# Shaping a nanobody against a TfoX N-terminal domain-containing protein

A phenylalanine, set in a loop between a methionine and two glycines, was the most distinctive residue of the site studied here. It belonged to the target, a TfoX N-terminal domain-containing protein from Maricaulaceae.

Target sequence: MAYDPDLVDRMEAALVALGQRPERRRMFGGIALMIGGNMSFGTSRDELHVRVGPDQYVAALAKPGAREMDLTGRVMTGWVTVDGPSDLDDEALSAWAKMTTDFVTTLPVK

The binder was a nanobody that initially had no reliable pose on the target.

Starting sequence: QVQLVESGGGLVQPGRSLRLSCAASGYIYSDSPRAWYRQAPGKQRELVASIILEDYINYADSVKGRFTISRDNGKNTVYLQMNSLKPEDTAVYYCNVNLEEYWGQGTQVTVSS

Computed backbone of the complex, before any changes:
Amino acid sequence: MAYDPDLVDRMEAALVALGQRPERRRMFGGIALMIGGNMSFGTSRDELHVRVGPDQYVAALAKPGAREMDLTGRVMTGWVTVDGPSDLDDEALSAWAKMTTDFVTTLPVK
Amino acid sequence: QVQLVESGGGLVQPGRSLRLSCAASGYIYSDSPRAWYRQAPGKQRELVASIILEDYINYADSVKGRFTISRDNGKNTVYLQMNSLKPEDTAVYYCNVNLEEYWGQGTQVTVSS
């Protein structure tokens, strides 16, 4: 199992800048950031996994570098995978953070 | 530290059923993926069934319709109900949590006349 710790720091900072209080958790073979007990986005190896929800899904898939997430062979509608996330500039990373925050804050706090 | 303990394996005749259980002894988030893998002698370990969150369940083609994965978050336990067992199902079955991060020791399932 491997992940980029600097990327996790950047992901956390992006969520904090959006007024969230994320918690780090081991998930998906890497680190996920939780908002109110719900996964928002996480990273493992050279991938970013972003929970955007059903309403944003088509738009998220159209963004550069995004593809379907299928960790165990079944496509996870409402989630996208972004390859090479350590190369994203802060603006691009913050855009992903906003998309997942917009969805995850609609979920019941766990 | 998470430890996983499988149980419920054994020797059974074709057509019979077994129910495997995997209990975790440490904290695991309810959203962490759970899966069952199996490995027959001389073969690579293969995915049998997985459940991610409550909505994303996948099965290997060879077990669809016969096996059911489920979980009980209150007991921190994942199950595999194995119906209509065939000799081809003979393997060591491993519980997995969080996509290959945590593994159990395995439980033997042998389906033989």
């Amino acid at each position: 199992m491997a992940y980029d710790p600097d990327l996790v720091d950047r992901m956390e900072a992006a969520l904090v800048a959006l007024g969230q209080r994320p918690e780090r958790r081991r998930m998906f073979g890497g680190i996920a950031l939780m908002i109110g007990g719900n996964m928002s986005f996480g990273t493992s190896r050279d991938e970013l996994h972003v929970r955007v929800g059903p309403d944003q899904y088509v738009a998220a898939l159209a963004k550069p570098g995004a593809r379907e997430m299928d960790l165990t062979g079944r496509v996870m509608t409402g989630w996208v995978t972004v390859d090479g996330p350590s190369d994203l500039d802060d603006e691009a990373l913050s855009a992903w953070a906003k998309m997942t925050t917009d969805f995850v804050t609609t979920l019941p706090v766990k | 530290q998470v430890q996983l303990v499988e149980s419920g394996g054994g020797l059974v005749q074709p057509g019979r059923s077994l129910r495997l259980s995997c209990a975790a002894s440490g904290y695991i988030y309810s959203d962490s993926p759970r899966a069952w893998y199996r490995q027959a002698p001389g073969k690579q370990r293969e995915l049998v069934a997985s459940i991610i969150l409550e909505d994303y369940i996948n099965y290997a083609d060879s077990v669809k319709g016969r096996f059911t994965i489920s979980r009980d978050n209150g007991k921190n336990t994942v199950y595999l109900q194995m119906n209509s067992l065939k000799p081809e199902d003979t393997a060591v079955y491993y519980c997995n949590v969080n996509l290959e991060e945590y593994w159990g020791q395995g439980t033997q399932v042998t389906v033989s006349s």

All structures and binding outcomes here were predictions, with no affinity measurements behind them. Residues were numbered sequentially along each chain, not by an antibody scheme.

1. E100R, in CDR3, ranked better than the starting design and was kept. Arg100 formed a salt bridge with target Glu47 and lay against target Leu71, despite the nearby positive charge of target Arg45. The charge reversal plausibly suited Glu47, although the start offered no dependable contacts for comparison.

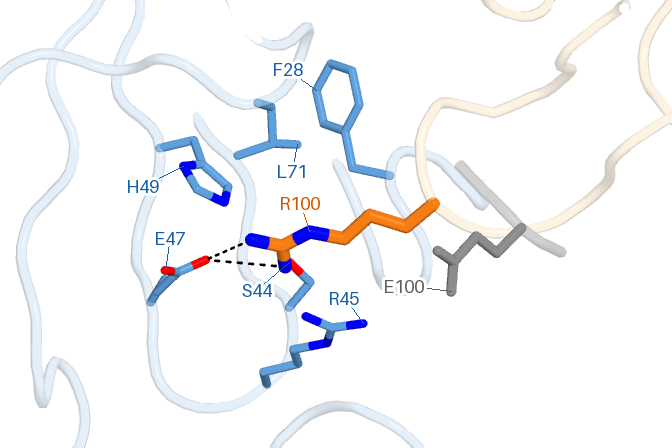
E100R near target Arg45, Glu47 and Leu71, with the old side chain gray, the new one orange and target residues blue. Throughout, dashed lines are the polar contacts of just the one model drawn; the description keeps to bonds found in a majority of the models.

2. With P33V in CDR1, N58Y in CDR2 and R100H in CDR3, predicted binding was far weaker than for design 1. Binder Pro33 had rested on target Met27 and binder Arg100 had paired with target Glu47, while binder Asn58 had no steady partner. No reliable pose remained, and the three effects could not be separated.

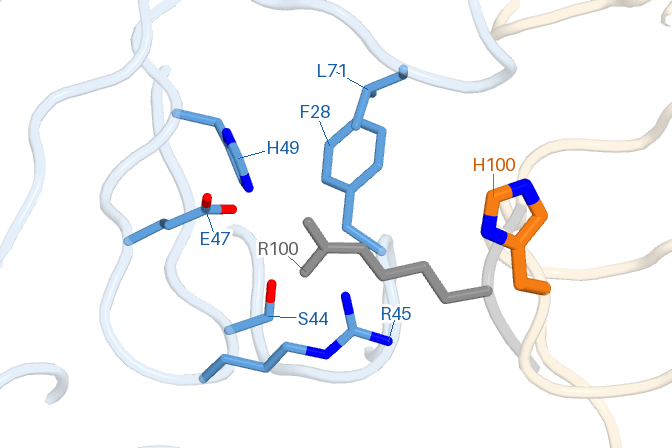
R100H with target Arg45, Glu47 and Leu71.

3. R100P also ranked far worse than design 1. The binder could no longer be placed with confidence. Proline could not reproduce the salt bridge to target Glu47, and its ring may also have constrained CDR3 unfavorably.

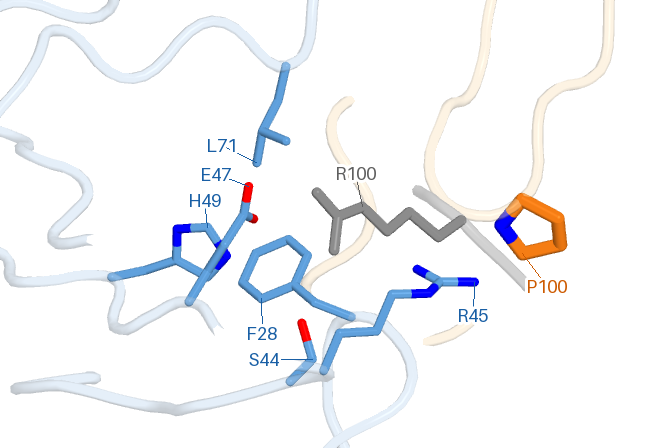
R100P beside target Phe28, Glu47 and Leu71.

4. S50D and L53Y in CDR2, with L99F in CDR3, were predicted to boost binding, giving the best design so far. Binder Ser50 had only grazed target Thr72, whereas Asp50 formed a salt bridge with target Arg74. Binder position 53 exchanged target Met27 and Met39 for Arg51 and Trp79. Binder Leu99 had touched target Phe28, Leu71 and Thr72; the larger Phe99 reached Met27, Phe28, Met69, Thr72, Met76 and Trp79, a largely hydrophobic cluster suited to an aromatic ring. The pose shifted, and binder Asp31 switched its salt bridge from target Arg25 to Lys110. All three mutations were carried forward, with none earning sole credit.

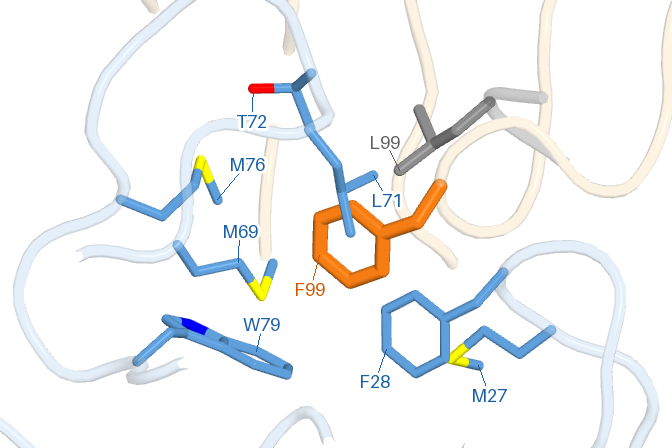
L99F among target Met27, Phe28, Met76 and Trp79.

5. Predicted affinity decreased sharply from design 4 with F99M, and no dependable pose emerged. Methionine is also hydrophobic, so the cluster around target Phe28 and Trp79 probably favored the breadth and rigidity of the ring.

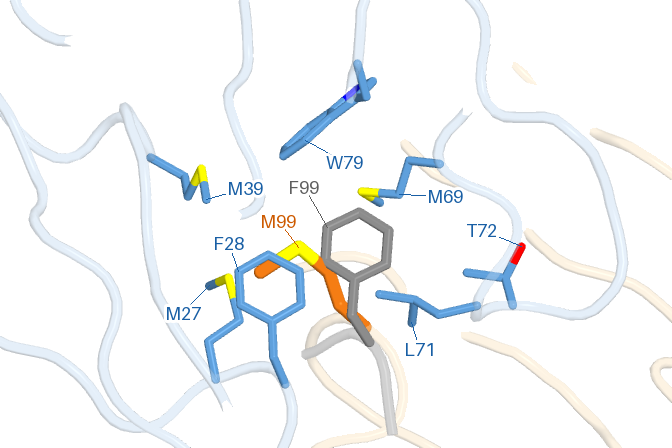
F99M laid onto the earlier pose, with target Met27, Phe28 and Trp79.

6. Y102N, in CDR3, was expected to hurt greatly relative to design 4. Binder Tyr102 had merely brushed target Arg26, yet its replacement left the pose uncertain. The contacts did not explain so large an effect.

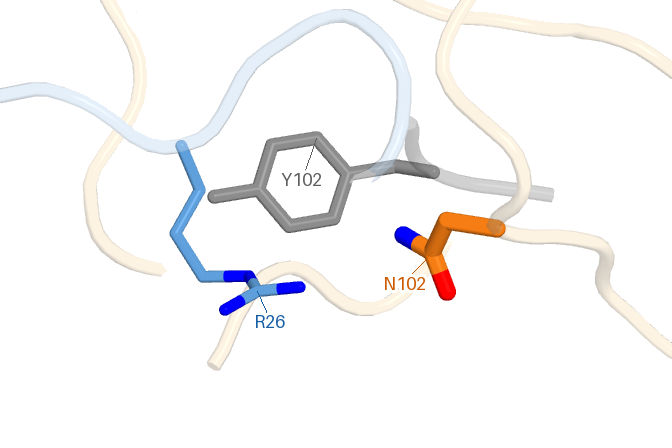
Y102N laid onto the earlier pose, beside target Arg26.

7. Predicted affinity increased with N58W in CDR2, making this the best design so far. Both side chains lay against target Arg74, but the broad indole may have offered arginine a better surface. Binder Tyr56 also gained hydrogen bonds to target Arg74 and the Thr77 backbone, while binder Asp50 lost its packing against Arg74 but kept the salt bridge.

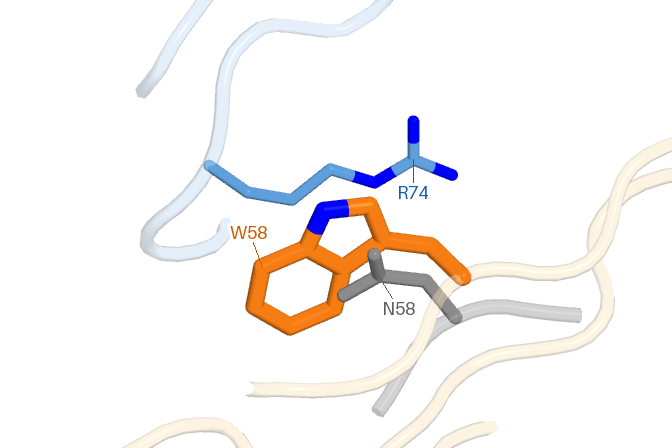
N58W with target Arg74.

8. N98V, in CDR3, ranked far worse than design 7. Binder Asn98 had touched target Met27 and made two hydrogen bonds, one to the backbone of target Arg26 and another between its own backbone and that of target Phe28. Val98 instead met target Leu71 in a shifted pose. Losing the polar side chain probably loosened the pairing with the target's main chain.

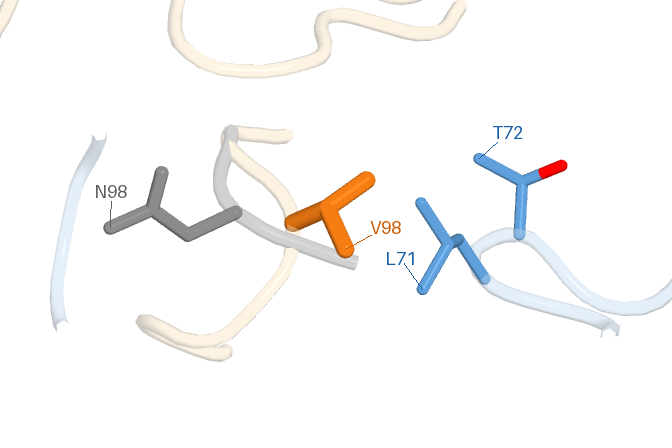
N98V with target Leu71 and Thr72, the old binder laid onto the new pose.

9. With Y56Q in CDR2, predicted binding was stronger, and this became the best design so far. Binder Tyr56 had leaned on target Arg74 and Trp79 and hydrogen-bonded to Arg74 and the Thr77 backbone; Gln56 made no lasting contact. Elsewhere, binder Glu54 gained a salt bridge with target Arg51, and binder Leu47 and Tyr53 reached target Gly73 and Met39, respectively. These gains may have outweighed the losses, which included a hydrogen bond from binder Tyr29 to target Glu23.

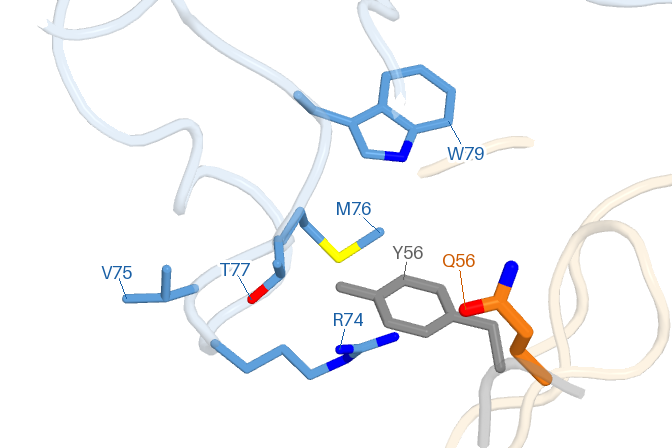
Y56Q with target Arg74, Thr77 and Trp79.

10. D31E, D50H and E101S, one in each CDR, were predicted to diminish binding greatly from design 9. The original acids had formed salt bridges with target Lys110, Arg74 and Arg26, respectively, and binder Glu101 had also hydrogen-bonded to the backbone of target Gly29. No credible pose survived, perhaps because two negative charges were removed at once.

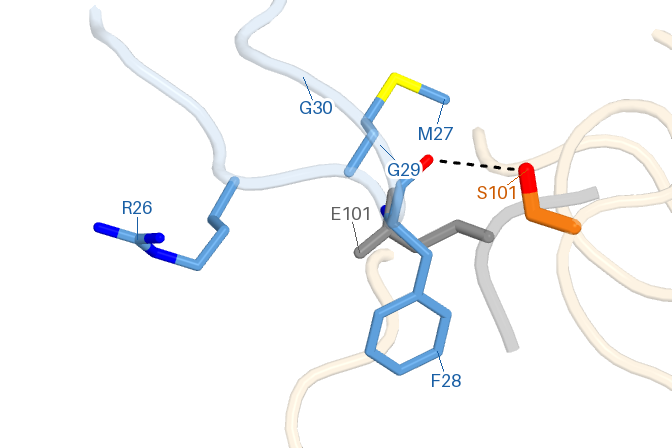
E101S with target Arg26, Met27 and Gly29.

11. For N98I, predicted binding was much weaker than for design 9. Like valine, isoleucine settled against target Leu71 in an altered pose, without the hydrogen bonds to target Arg26 and Phe28. Binder Asp31 also lost its salt bridge to target Lys110. The repeated result suggested that branched, nonpolar side chains suited this position poorly.

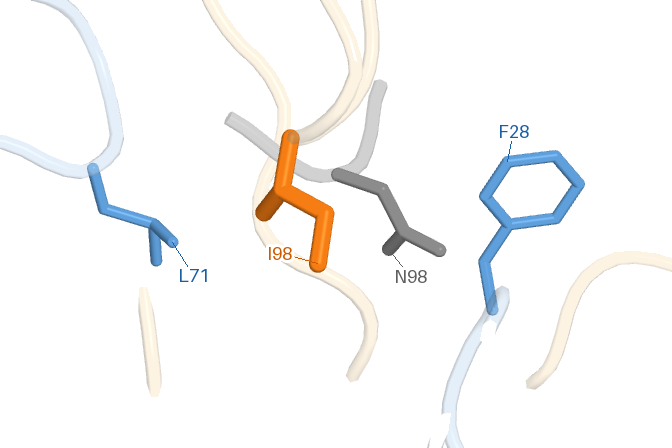
N98I with target Phe28 and Leu71, the old binder laid onto the new pose.

12. The design combining Y29V, D50Y and E101Y ranked far worse than design 9 and had no trustworthy pose. Binder Tyr29, in CDR1, had rested against target Arg25, while the two acids had paired with target Arg74 and Arg26. Three arginines thus lost their former partners together, and any of these losses could have contributed.

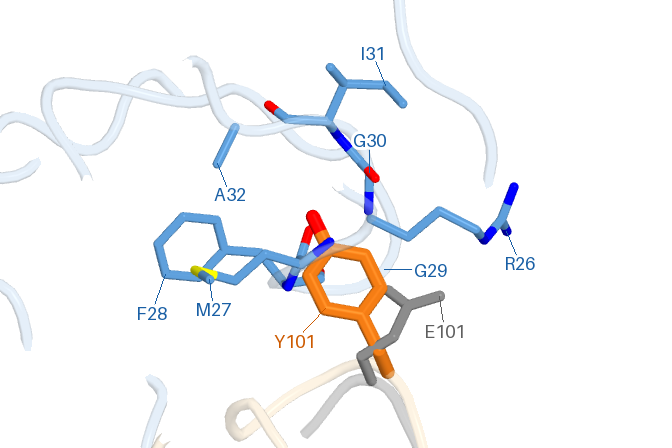
E101Y laid onto the earlier pose, with target Arg26, Met27 and Gly29.

13. Y29E, D31Y and R100S together were expected to hurt severely compared with design 9. In a shifted pose, binder Glu29 left target Arg25 for a salt bridge with Arg26, binder Tyr31 met target Met34 instead of Lys110, and binder Ser100 lost touch with target Leu71. The new contacts apparently did not compensate for the rearrangement, which also separated binder Tyr53 from target Arg51.

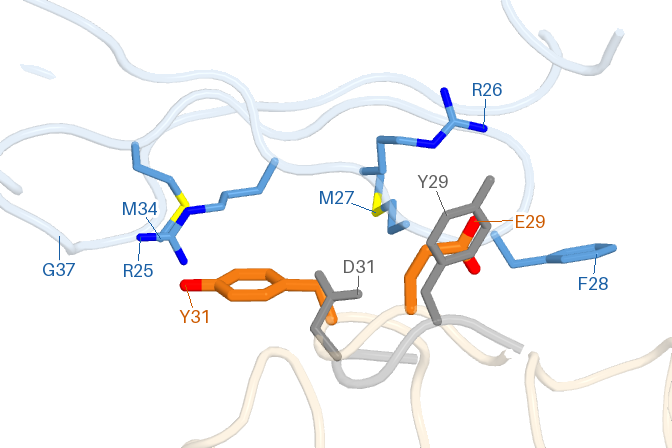
D31Y and Y29E with target Arg25, Arg26 and Met34, the old binder laid onto the new pose.

14. E54D, in CDR2, decreased predicted affinity steeply from design 9. Binder Glu54 had formed salt bridges with target Arg51 and Lys110, whereas Asp54 held neither. The charge was unchanged, so a side chain shorter by one methylene probably lacked the reach.

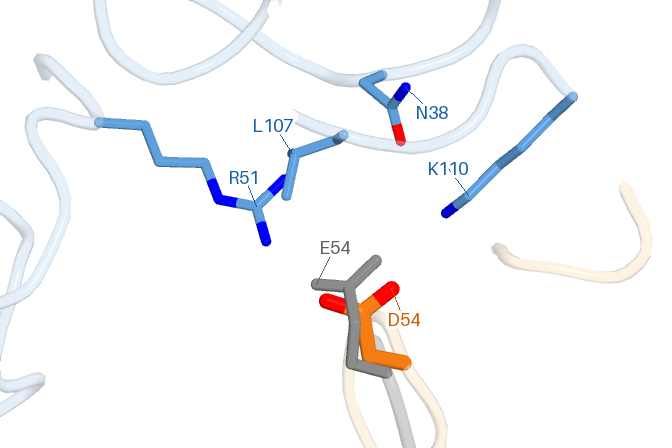
E54D with target Arg51 and Lys110.

15. On its own, D50Y ranked far worse than design 9 and left the binder without a reliable placement. Tyrosine could not form the salt bridge to target Arg74 and may have been too bulky. This mutation alone therefore sufficed for a large decline like that of design 12.

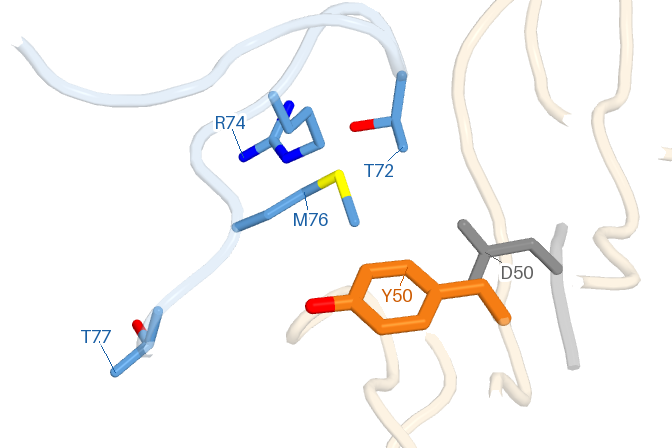
D50Y with target Thr72, Arg74 and Met76.

16. E54Y was predicted to diminish binding relative to design 9, though less severely than E54D. Binder Tyr54 still lay against target Lys110, but both salt bridges were gone. That packing, with a new hydrogen bond from binder Tyr53 to target Trp79, may have softened the loss.

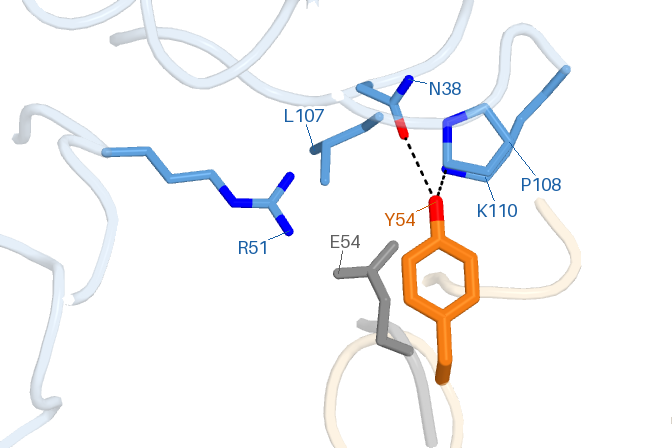
E54Y with target Arg51, Leu107 and Lys110.

Design 9 was the best overall and ranked far better than the start. It carried S50D, L53Y, Y56Q, N58W, L99F and E100R, and its interface was predicted with confidence.

Final sequence: QVQLVESGGGLVQPGRSLRLSCAASGYIYSDSPRAWYRQAPGKQRELVADIIYEDQIWYADSVKGRFTISRDNGKNTVYLQMNSLKPEDTAVYYCNVNFREYWGQGTQVTVSS

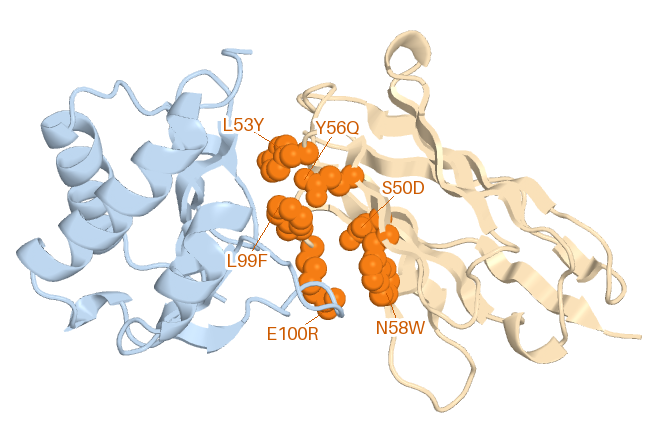
The whole final complex, with the target pale blue, the binder pale orange and side chains that differ from the start as orange spheres.

Against this target, the predictions favored a CDR3 fitted to the target's Phe28 loop. Binder Phe99 supplied an aromatic ring for the hydrophobic cluster, Asn98 a polar partner for the backbone, and Glu101 an acid for target Arg26, while binder Arg100 rested on target Leu71. Around this core, they favored binder acids facing basic target residues: Asp50 at Arg74, Asp31 at Lys110, and the longer Glu54 at both Arg51 and Lys110. Binder aromatics completed the surface, with Trp58 on target Arg74, Tyr53 on target Arg51 and Trp79, Tyr29 on target Arg25, and framework Tyr37 on target Thr72. In the binder, the predictions preferred glutamine to tyrosine at 56 and disfavored methionine at 99, branched hydrophobic residues at 98, proline at 100, asparagine at 102, a shorter acid at 54, and tyrosine in place of the acid at either 50 or 54.